# A Nanobody on a Pentapeptide Repeat Protein: Substitutions Across One Interface

The surface covered here is a patch of strands and loops on a pentapeptide repeat-containing protein from Eubacteriales. It is chemically mixed: lysines and arginines lie near a few acids, and a nonpolar stretch with an exposed tryptophan sits among polar side chains. Proteins of this family typically coil into a regular, ladder-like helix of strands.

The binder is a nanobody, which reaches the patch with its three variable loops (CDR1, CDR2 and CDR3). Each variant is built on the working design, meaning the best one so far, and replaces it only if predicted to be better. Structures and effects alike are computed, not measured: each effect rests on how a structure prediction model judges the interface.

Target: MNQEEFEKKLLEGVKDFRKCNFKRMEIIEKDLSGCNFEQASFEFCKFESLNLRELCMRGANLYCCNLSRLKVNGGDWRGVRIADSRMSEKRENRWTDFPRPLDFESQIQKCDFKNVNIQMCNIHSHIMNCVFQNVDFEHSDLRRSHFWQVMIKNSKMQRVNLQEMSFTGTITNSLLRESDFRASLIQNSYINKCDMLGGRYRNALIRNVKMERDAIDRSFELAIKENIRYQNVENKGAILREL
Starting nanobody: QVQLQESGGGLVAAGGSLRLSCAASGNTDRINVMGWYRQAPGKERELVASIILSGITNYADSVKGRFTISRDNAKNTVYLAMASLKPEDTAVYYCAALLFGSRYYDPSNPASYNYWGQGTQVTVSS

Modelled complex:
């Protein structure tokens, strides 16, 4: 499907785009609410300045896509795959080192996701200056993703694979139970009212982080900790040593 | 929307101390950075200090060692303890808040901040 054909179908009120293939599309300021992109494929596409309600993305594939200034409310994104060819690179993020638009990297920036089901996804992307509220990530694979200035609140993140990911921002009032943080980096962050029991933390680095009213257990002992401030943390037996 | 209310300004002799407070109210759960800016007569508004949720701070060179910013995340309140005050510190001091998800992120640039207080006057006499 090309740009002209897609835009025509949208004007005609078509909502069914299941299994369609989109390449180098620019979808800017269009109304995609209620559209069904189940198992659709997007390659090198740009989605910009969209208000999306109840979007179906089940099993869709996004390769080297740029999602910018999206407001997503509701919808089913279960089994979505988001990737590019370079997501195995850095785990470290610095506020001043945020790359300017690099061609053909998967990027999700300045987006607001609310009330979305993102279970069982494979998401390997740069996620920057985004807000996730009441989002279900359970059983998703987020390995090697880079989260920069991201807020996650009131969200379900149980049993999520976060190996080798990097994070700056805040996680508040969220369930992180039994998630895999091995070899991840969490830095310059505020973690508040989170259930972090039963996780995996071998070689995780947690640096310059404030933790307030979180729940942790002995699994957290394996994280490498540098400059952590604890306040009212429910500690179920972890010995908290810093380097 | 967020409302910011400063307090604690006033007149003080050189070498003295003041403590400013700024309480945020409204929809405060998206606040990332809180900071203090100041504007002296005839000058542009300049960064004094900023602090993120984790407690990491940034200070203007002119106030390092004399001013301390701190934050109570539960009360959504930021404080500025000012010591060894000089006449050059005379200005209107503004509290500012920068949110997650905003279009522009640079804590040292006033254009990045989404919300501002009304300001509180600090006057340091010779």

Numbering runs sequentially along each chain, not by an antibody scheme.

## I56F

I56 sits in CDR2 of the binder and packs against the target's N208. The substitution trades a compact, branched side chain for an aromatic ring. I56F appears to impair predicted binding severely, and the working design stays as it is. The model finds no credible placement for the variant. Phenylalanine is larger and flatter, so it may not fit where isoleucine does.

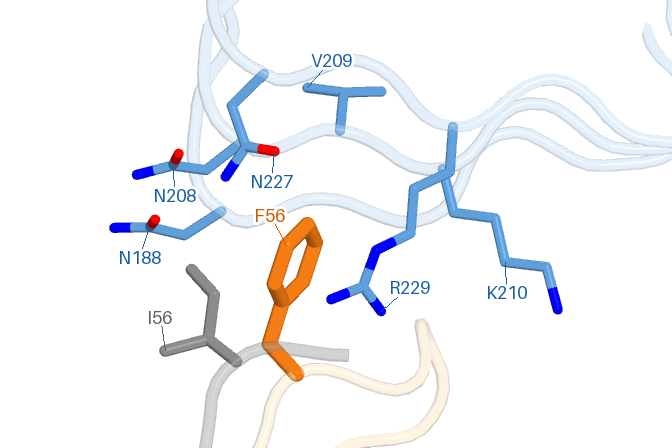
I56F, with the old side chain in gray, the new one in orange and target residues including N188, N208 and R229 in blue. In every panel, a dashed line is a polar contact in that particular model; the discussion ignores those that don't recur across predictions.

## F100H/G101M

Both residues are in CDR3. F100 packs on the target's Q149, V150, M151, G169 and T170, while G101 makes a backbone hydrogen bond to N129. In the F100H/G101M variant, recognition of the target is predicted to be far poorer than in the working design, which is kept. The binding pose is no longer reliable. Histidine is more polar than phenylalanine and methionine adds bulk where there was none; either could be responsible.

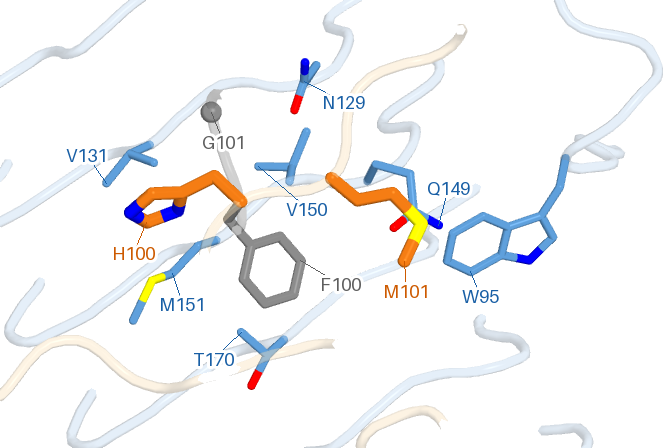
F100H and G101M laid onto the earlier design's pose, near the target's N129, Q149, M151 and T170.

## G101P

Here G101 changes alone. Its contribution is the backbone hydrogen bond to the target's N129. Our model estimates that G101P greatly diminishes binding, so the working design is unchanged. No dependable pose remains to inspect. Proline is far more rigid than glycine, which probably disturbs a position that works through its backbone.

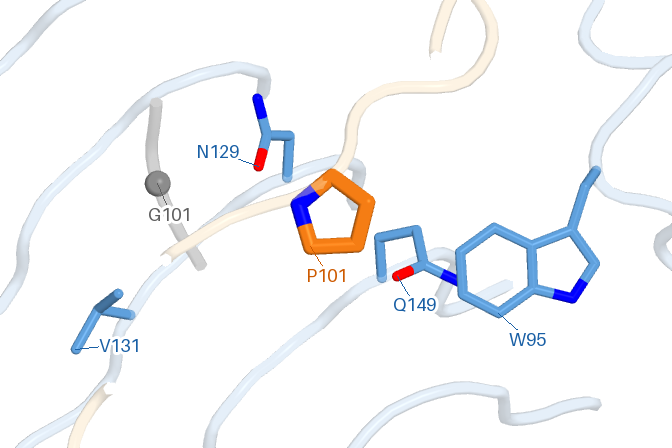
G101P laid onto the earlier design's pose, near the target's N129, V131 and Q149.

## Y105L

Y105, further along CDR3, packs on the target's W148 and Q149. Taken on its own, Y105L appears to be neutral for predicted binding, and the working design is retained. The leucine packs on F98, N129 and Q149 of the target, giving up W148. Its nonpolar side chain can apparently make up for the lost aromatic ring.

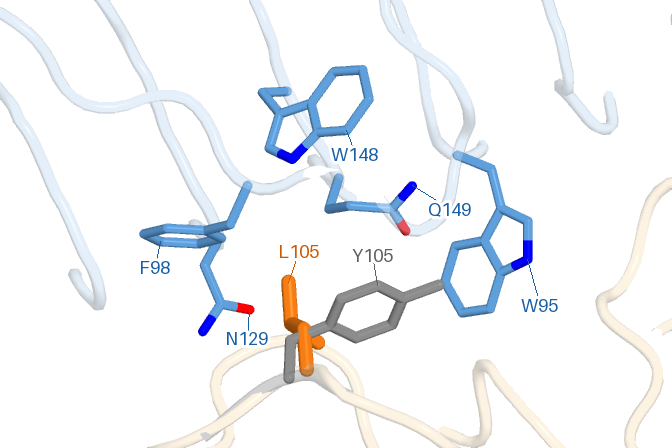
Y105L beside the target's F98, N129, W148 and Q149.

## L53H/F100Y/R103Y

L53 in CDR2 packs on the target's T170 and Y190. F100 covers the stretch from Q149 to M151 plus G169 and T170, and R103 offers a backbone hydrogen bond to K110. Together, L53H/F100Y/R103Y appears to impair predicted binding strongly; the working design stands. The model cannot place this variant with confidence. One possible cause is L53H, which puts a polar ring where a nonpolar side chain had packed, but the three are not separated.

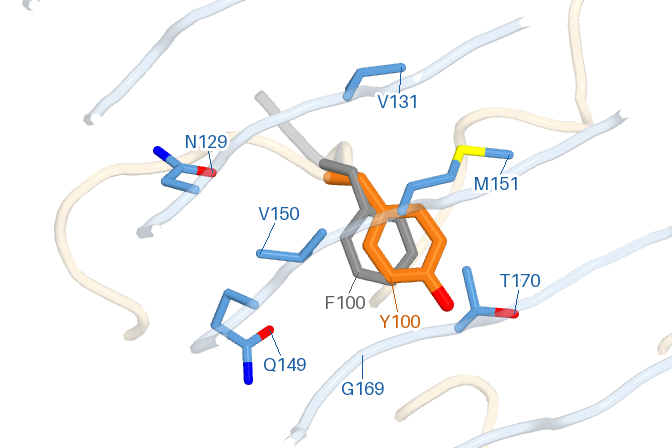
F100Y laid onto the earlier design's pose, near the target's Q149, V150, M151 and T170.

## I56L/R103A

I56 packs on the target's N208, and R103 contacts K110 through its backbone. In the I56L/R103A variant, recognition of the target is predicted to be improved over the working design, so both substitutions are carried forward. L56 only grazes N188, yet A103 keeps the backbone bond to K110, and the backbone of the binder's S54 gains one to R229. Removing R103's positive charge near the target's lysine may help, though the pair cannot be credited separately.

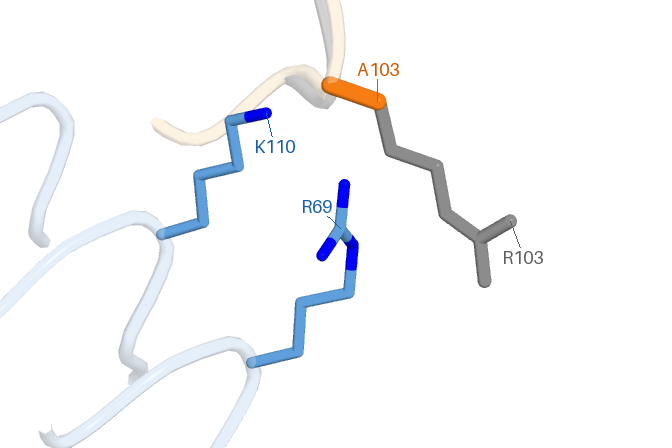
R103A near the target's R69 and K110.

## R30S/N32V

In CDR1, R30 forms a salt bridge with the target's D112 and packs on V131 and M151. N32 hydrogen-bonds to Q149. Our model estimates that R30S/N32V greatly diminishes binding, and the working design remains. The predicted complex loses its definition. Serine cannot replace arginine's charge, nor valine's side chain asparagine's hydrogen bond, so either loss could matter.

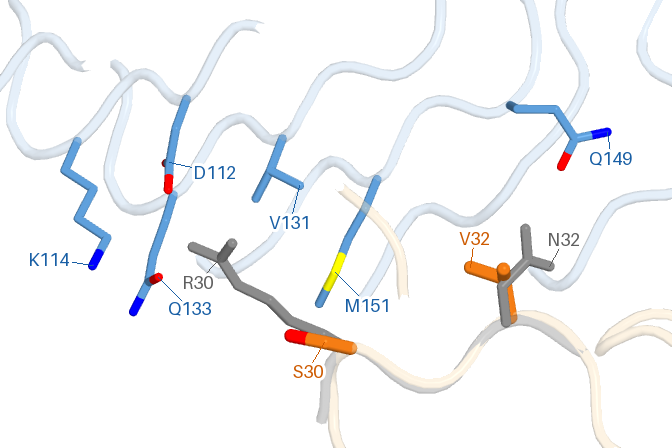
R30S and N32V laid onto the earlier design's pose, near the target's D112, V131, Q149 and M151.

## R30I/S102Q

R30 again holds D112 and packs on V131 and M151, while S102 in CDR3 has only slight contact with the target's K110 and N129. Taken together, R30I and S102Q appear to disfavor predicted binding strongly, and neither is kept. No trustworthy pose emerges. Isoleucine can still offer nonpolar surface but has no charge for D112, a likely though unisolated cause.

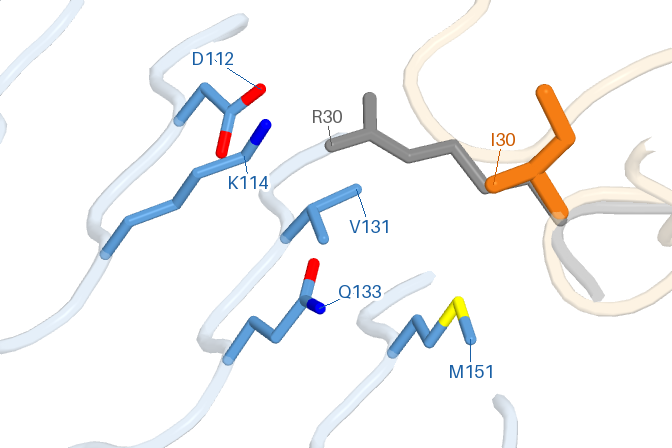
R30I laid onto the earlier design's pose, near the target's D112, K114, V131 and M151.

## L56I/G101S/Y104D

In the working design, L56 brushes N188, G101 lies lightly against N129 and V131, and Y104 in CDR3 has no steady contact with the target. L56I/G101S/Y104D appears to impair predicted binding severely, leaving the working design in place. The model offers no firm arrangement for the trio. The contacts being replaced are slight and do not explain so large a drop.

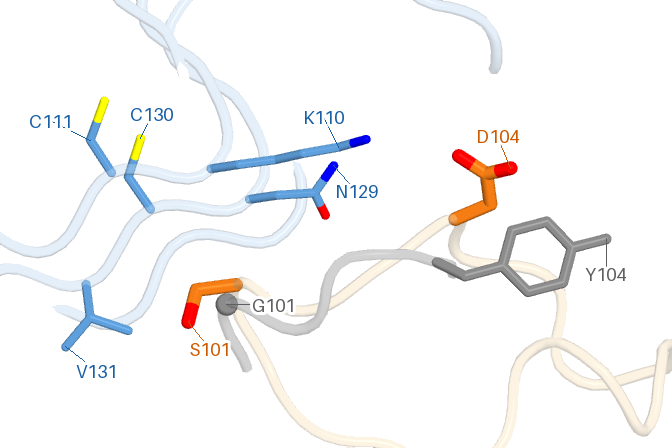
G101S and Y104D near the target's K110, N129 and V131.

## R30N/G101E

This variant removes R30, with its salt bridge to D112 and its packing on V131 and M151, and gives G101 an acidic side chain near N129 and V131. In the R30N/G101E variant, recognition of the target is predicted to be far poorer than in the working design, which carries on unchanged. The pose is again uncertain. Asparagine is polar but uncharged, so the partnership with D112 would be lost; the new glutamate may also contribute.

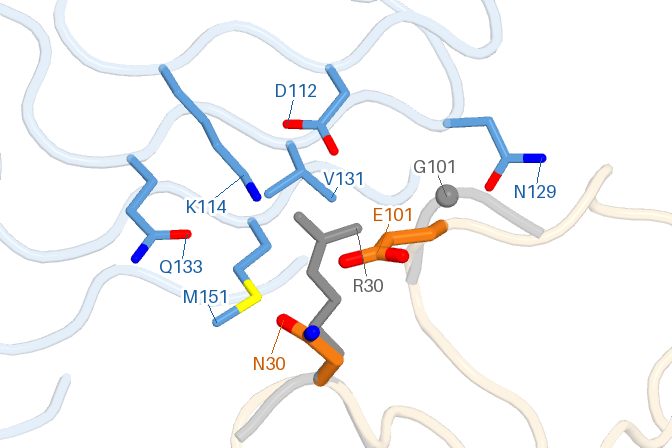
R30N and G101E laid onto the earlier design's pose, near the target's D112, N129, V131 and M151.

## D29E/L53I/Y105R

D29 in CDR1 forms a salt bridge with the target's K153, L53 packs on T170 and Y190, and Y105 packs on W148 and Q149. Our model estimates that D29E/L53I/Y105R greatly diminishes binding, so none of the three is adopted. The interface cannot be placed reliably. D29E keeps the charge and L53I stays nonpolar, so Y105R, which swaps an aromatic ring for a positive charge, is the sharpest chemical change, though not a proven culprit.

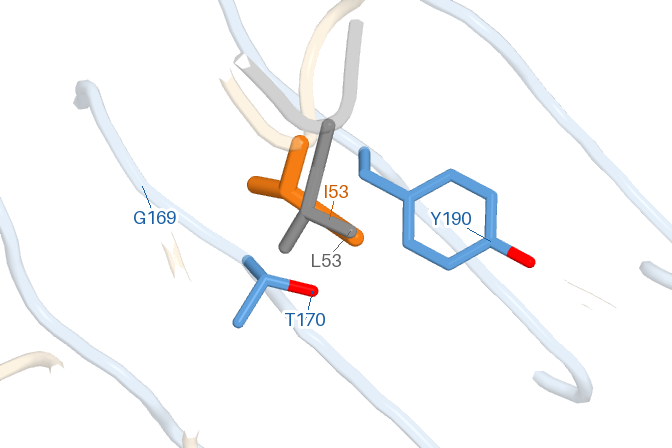
L53I laid onto the earlier design's pose, near the target's G169, T170 and Y190.

## Y104D

Y104 makes no steady contact with the target, and here it changes alone. Taken on its own, Y104D appears to favor predicted binding, and it joins the working design. D104 forms a salt bridge with the target's K110. An acid facing a lysine is a natural match, and a plausible source of the gain.

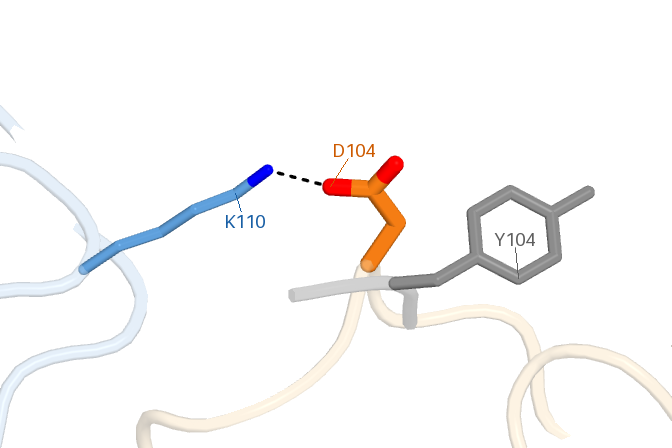
Y104D beside the target's K110.

## G101F/Y105H

G101 lightly touches the target's K110, N129 and V131, and Y105 packs on W148 and Q149. G101F/Y105H appears to impair predicted binding severely; the working design is kept. The model does not settle on a pose. A large ring in place of glycine may crowd the surface, but this variant alone cannot separate that from the effect of Y105H.

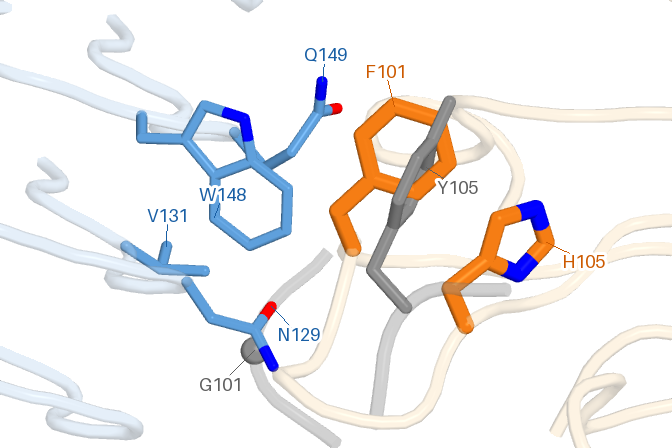
G101F and Y105H laid onto the earlier design's pose, near the target's N129, V131, W148 and Q149.

## F100Y/A103S/Y105H

F100 packs on Q149, V150, M151, G169 and T170; A103 has a light touch on N129; Y105 packs on W148 and Q149. In the F100Y/A103S/Y105H variant, recognition of the target is predicted to be about equal to that of the working design, which is retained. Y100 keeps all the old packing and its side chain adds hydrogen bonds to T170, including one to the backbone. H105 keeps its packing and gains a hydrogen bond to N129. The contacts do not show why these additions bring no net gain.

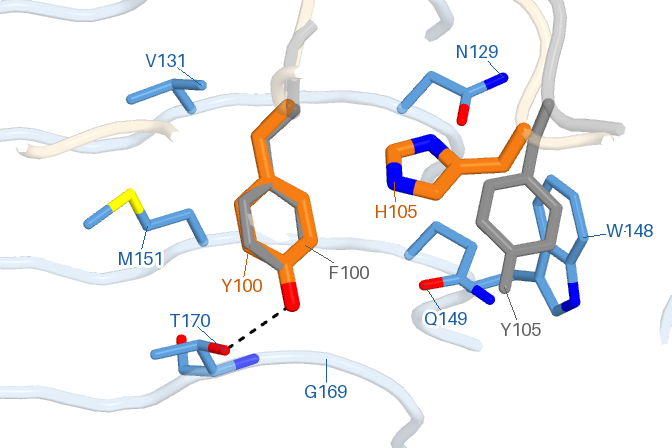
F100Y and Y105H near the target's N129, W148, Q149 and T170.

## D29Q/G101N/D104E

D29 pairs with the target's K153 and D104 with K110, while G101 rests lightly near K110, N129 and V131. Our model estimates that D29Q/G101N/D104E greatly diminishes binding, and the working design does not change. No confident complex forms. D29Q removes a charge that K153 had matched, a likely contributor, but the other two substitutions could share the blame.

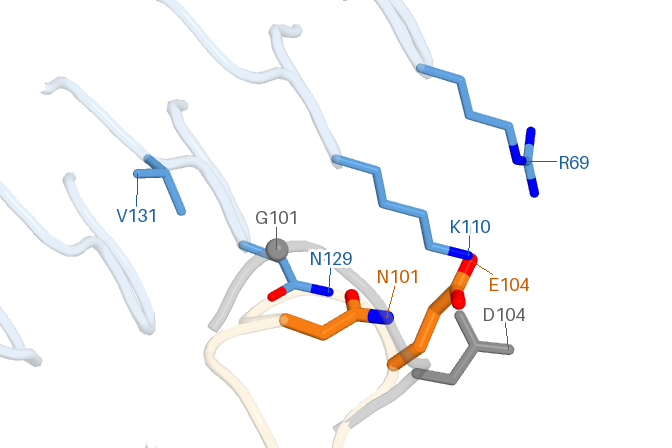
G101N and D104E laid onto the earlier design's pose, near the target's R69, K110, N129 and V131.

## I52P/L56I/F100Y

I52 in CDR2 packs on the target's N188, L56 barely reaches N188, and F100 covers Q149 to M151 with G169 and T170. Taken together, I52P, L56I and F100Y appear to favor predicted binding, and all three are carried forward. P52 has no steady contact, I56 packs on N208, and R30 no longer packs on M151. Y100 retains the packing of F100 and hydrogen-bonds to T170's side chain and backbone. That added polar contact may help, but the credit remains shared.

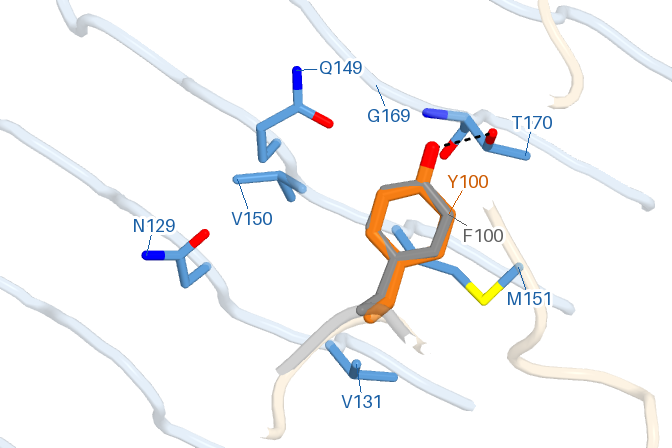
F100Y near the target's Q149, V150, M151, G169 and T170.

## N32L/G101M

N32 hydrogen-bonds to the target's Q149, and G101 sits lightly against N129 and V131. N32L/G101M appears to impair predicted binding severely, so the working design is left alone. Its pose cannot be trusted. Leucine cannot replace asparagine's side-chain hydrogen bond, and methionine adds bulk at G101; the two effects are not separated.

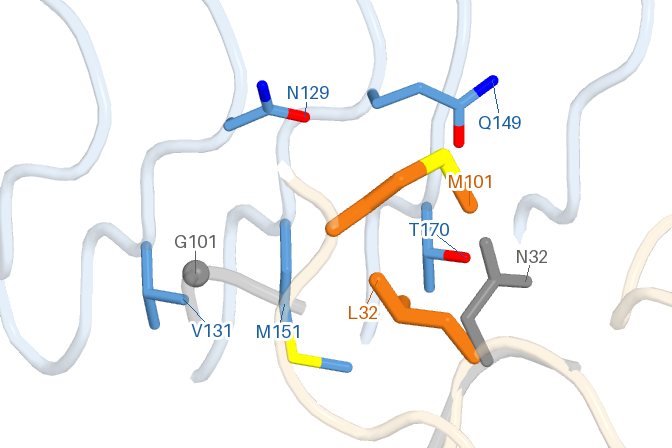
G101M and N32L laid onto the earlier design's pose, near the target's N129, Q149, M151 and T170.

## The final design

The best design is the one reached with I52P/L56I/F100Y. Relative to the start it carries I52P, F100Y, R103A and Y104D, with position 56 back to isoleucine. It is predicted to bind far better than the starting nanobody.

Final nanobody: QVQLQESGGGLVAAGGSLRLSCAASGNTDRINVMGWYRQAPGKERELVASIPLSGITNYADSVKGRFTISRDNAKNTVYLAMASLKPEDTAVYYCAALLYGSADYDPSNPASYNYWGQGTQVTVSS

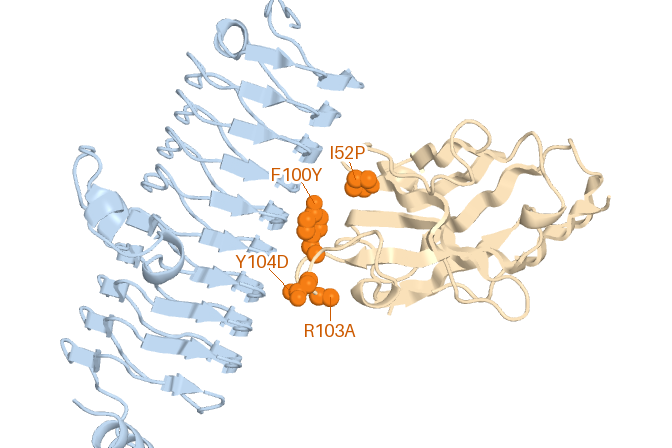
The whole final complex, with the target in pale blue, the binder in pale orange and the side chains that differ from the start as orange spheres.

## What this target wants from a binder

The predictions favor matching the target's charges. An acid at 104 suits K110, the best-isolated gain here. D29 faces K153 and R30 faces D112; every variant that replaces either one is predicted to be far worse, though always alongside other substitutions. N32, bonded to Q149, carries the same lesson and the same doubt.

Position 100 wants a broad aromatic side chain over Q149 to M151 and T170. Tyrosine keeps that packing and adds hydrogen bonds, although its own effect is never isolated. L53 is best left as a nonpolar side chain against T170 and Y190, since both variants that change it fail in company. At 56, isoleucine and leucine both appear in favored designs, whereas phenylalanine alone is strongly disfavored.

Glycine at 101 is the position to protect. Proline fails there alone, and every other replacement tried belongs to a failing combination. Position 105 is more forgiving: leucine is neutral and histidine can be tolerated, while arginine appears only in a variant that fails. At 103 a small side chain is enough, because the contact with K110 comes from the backbone.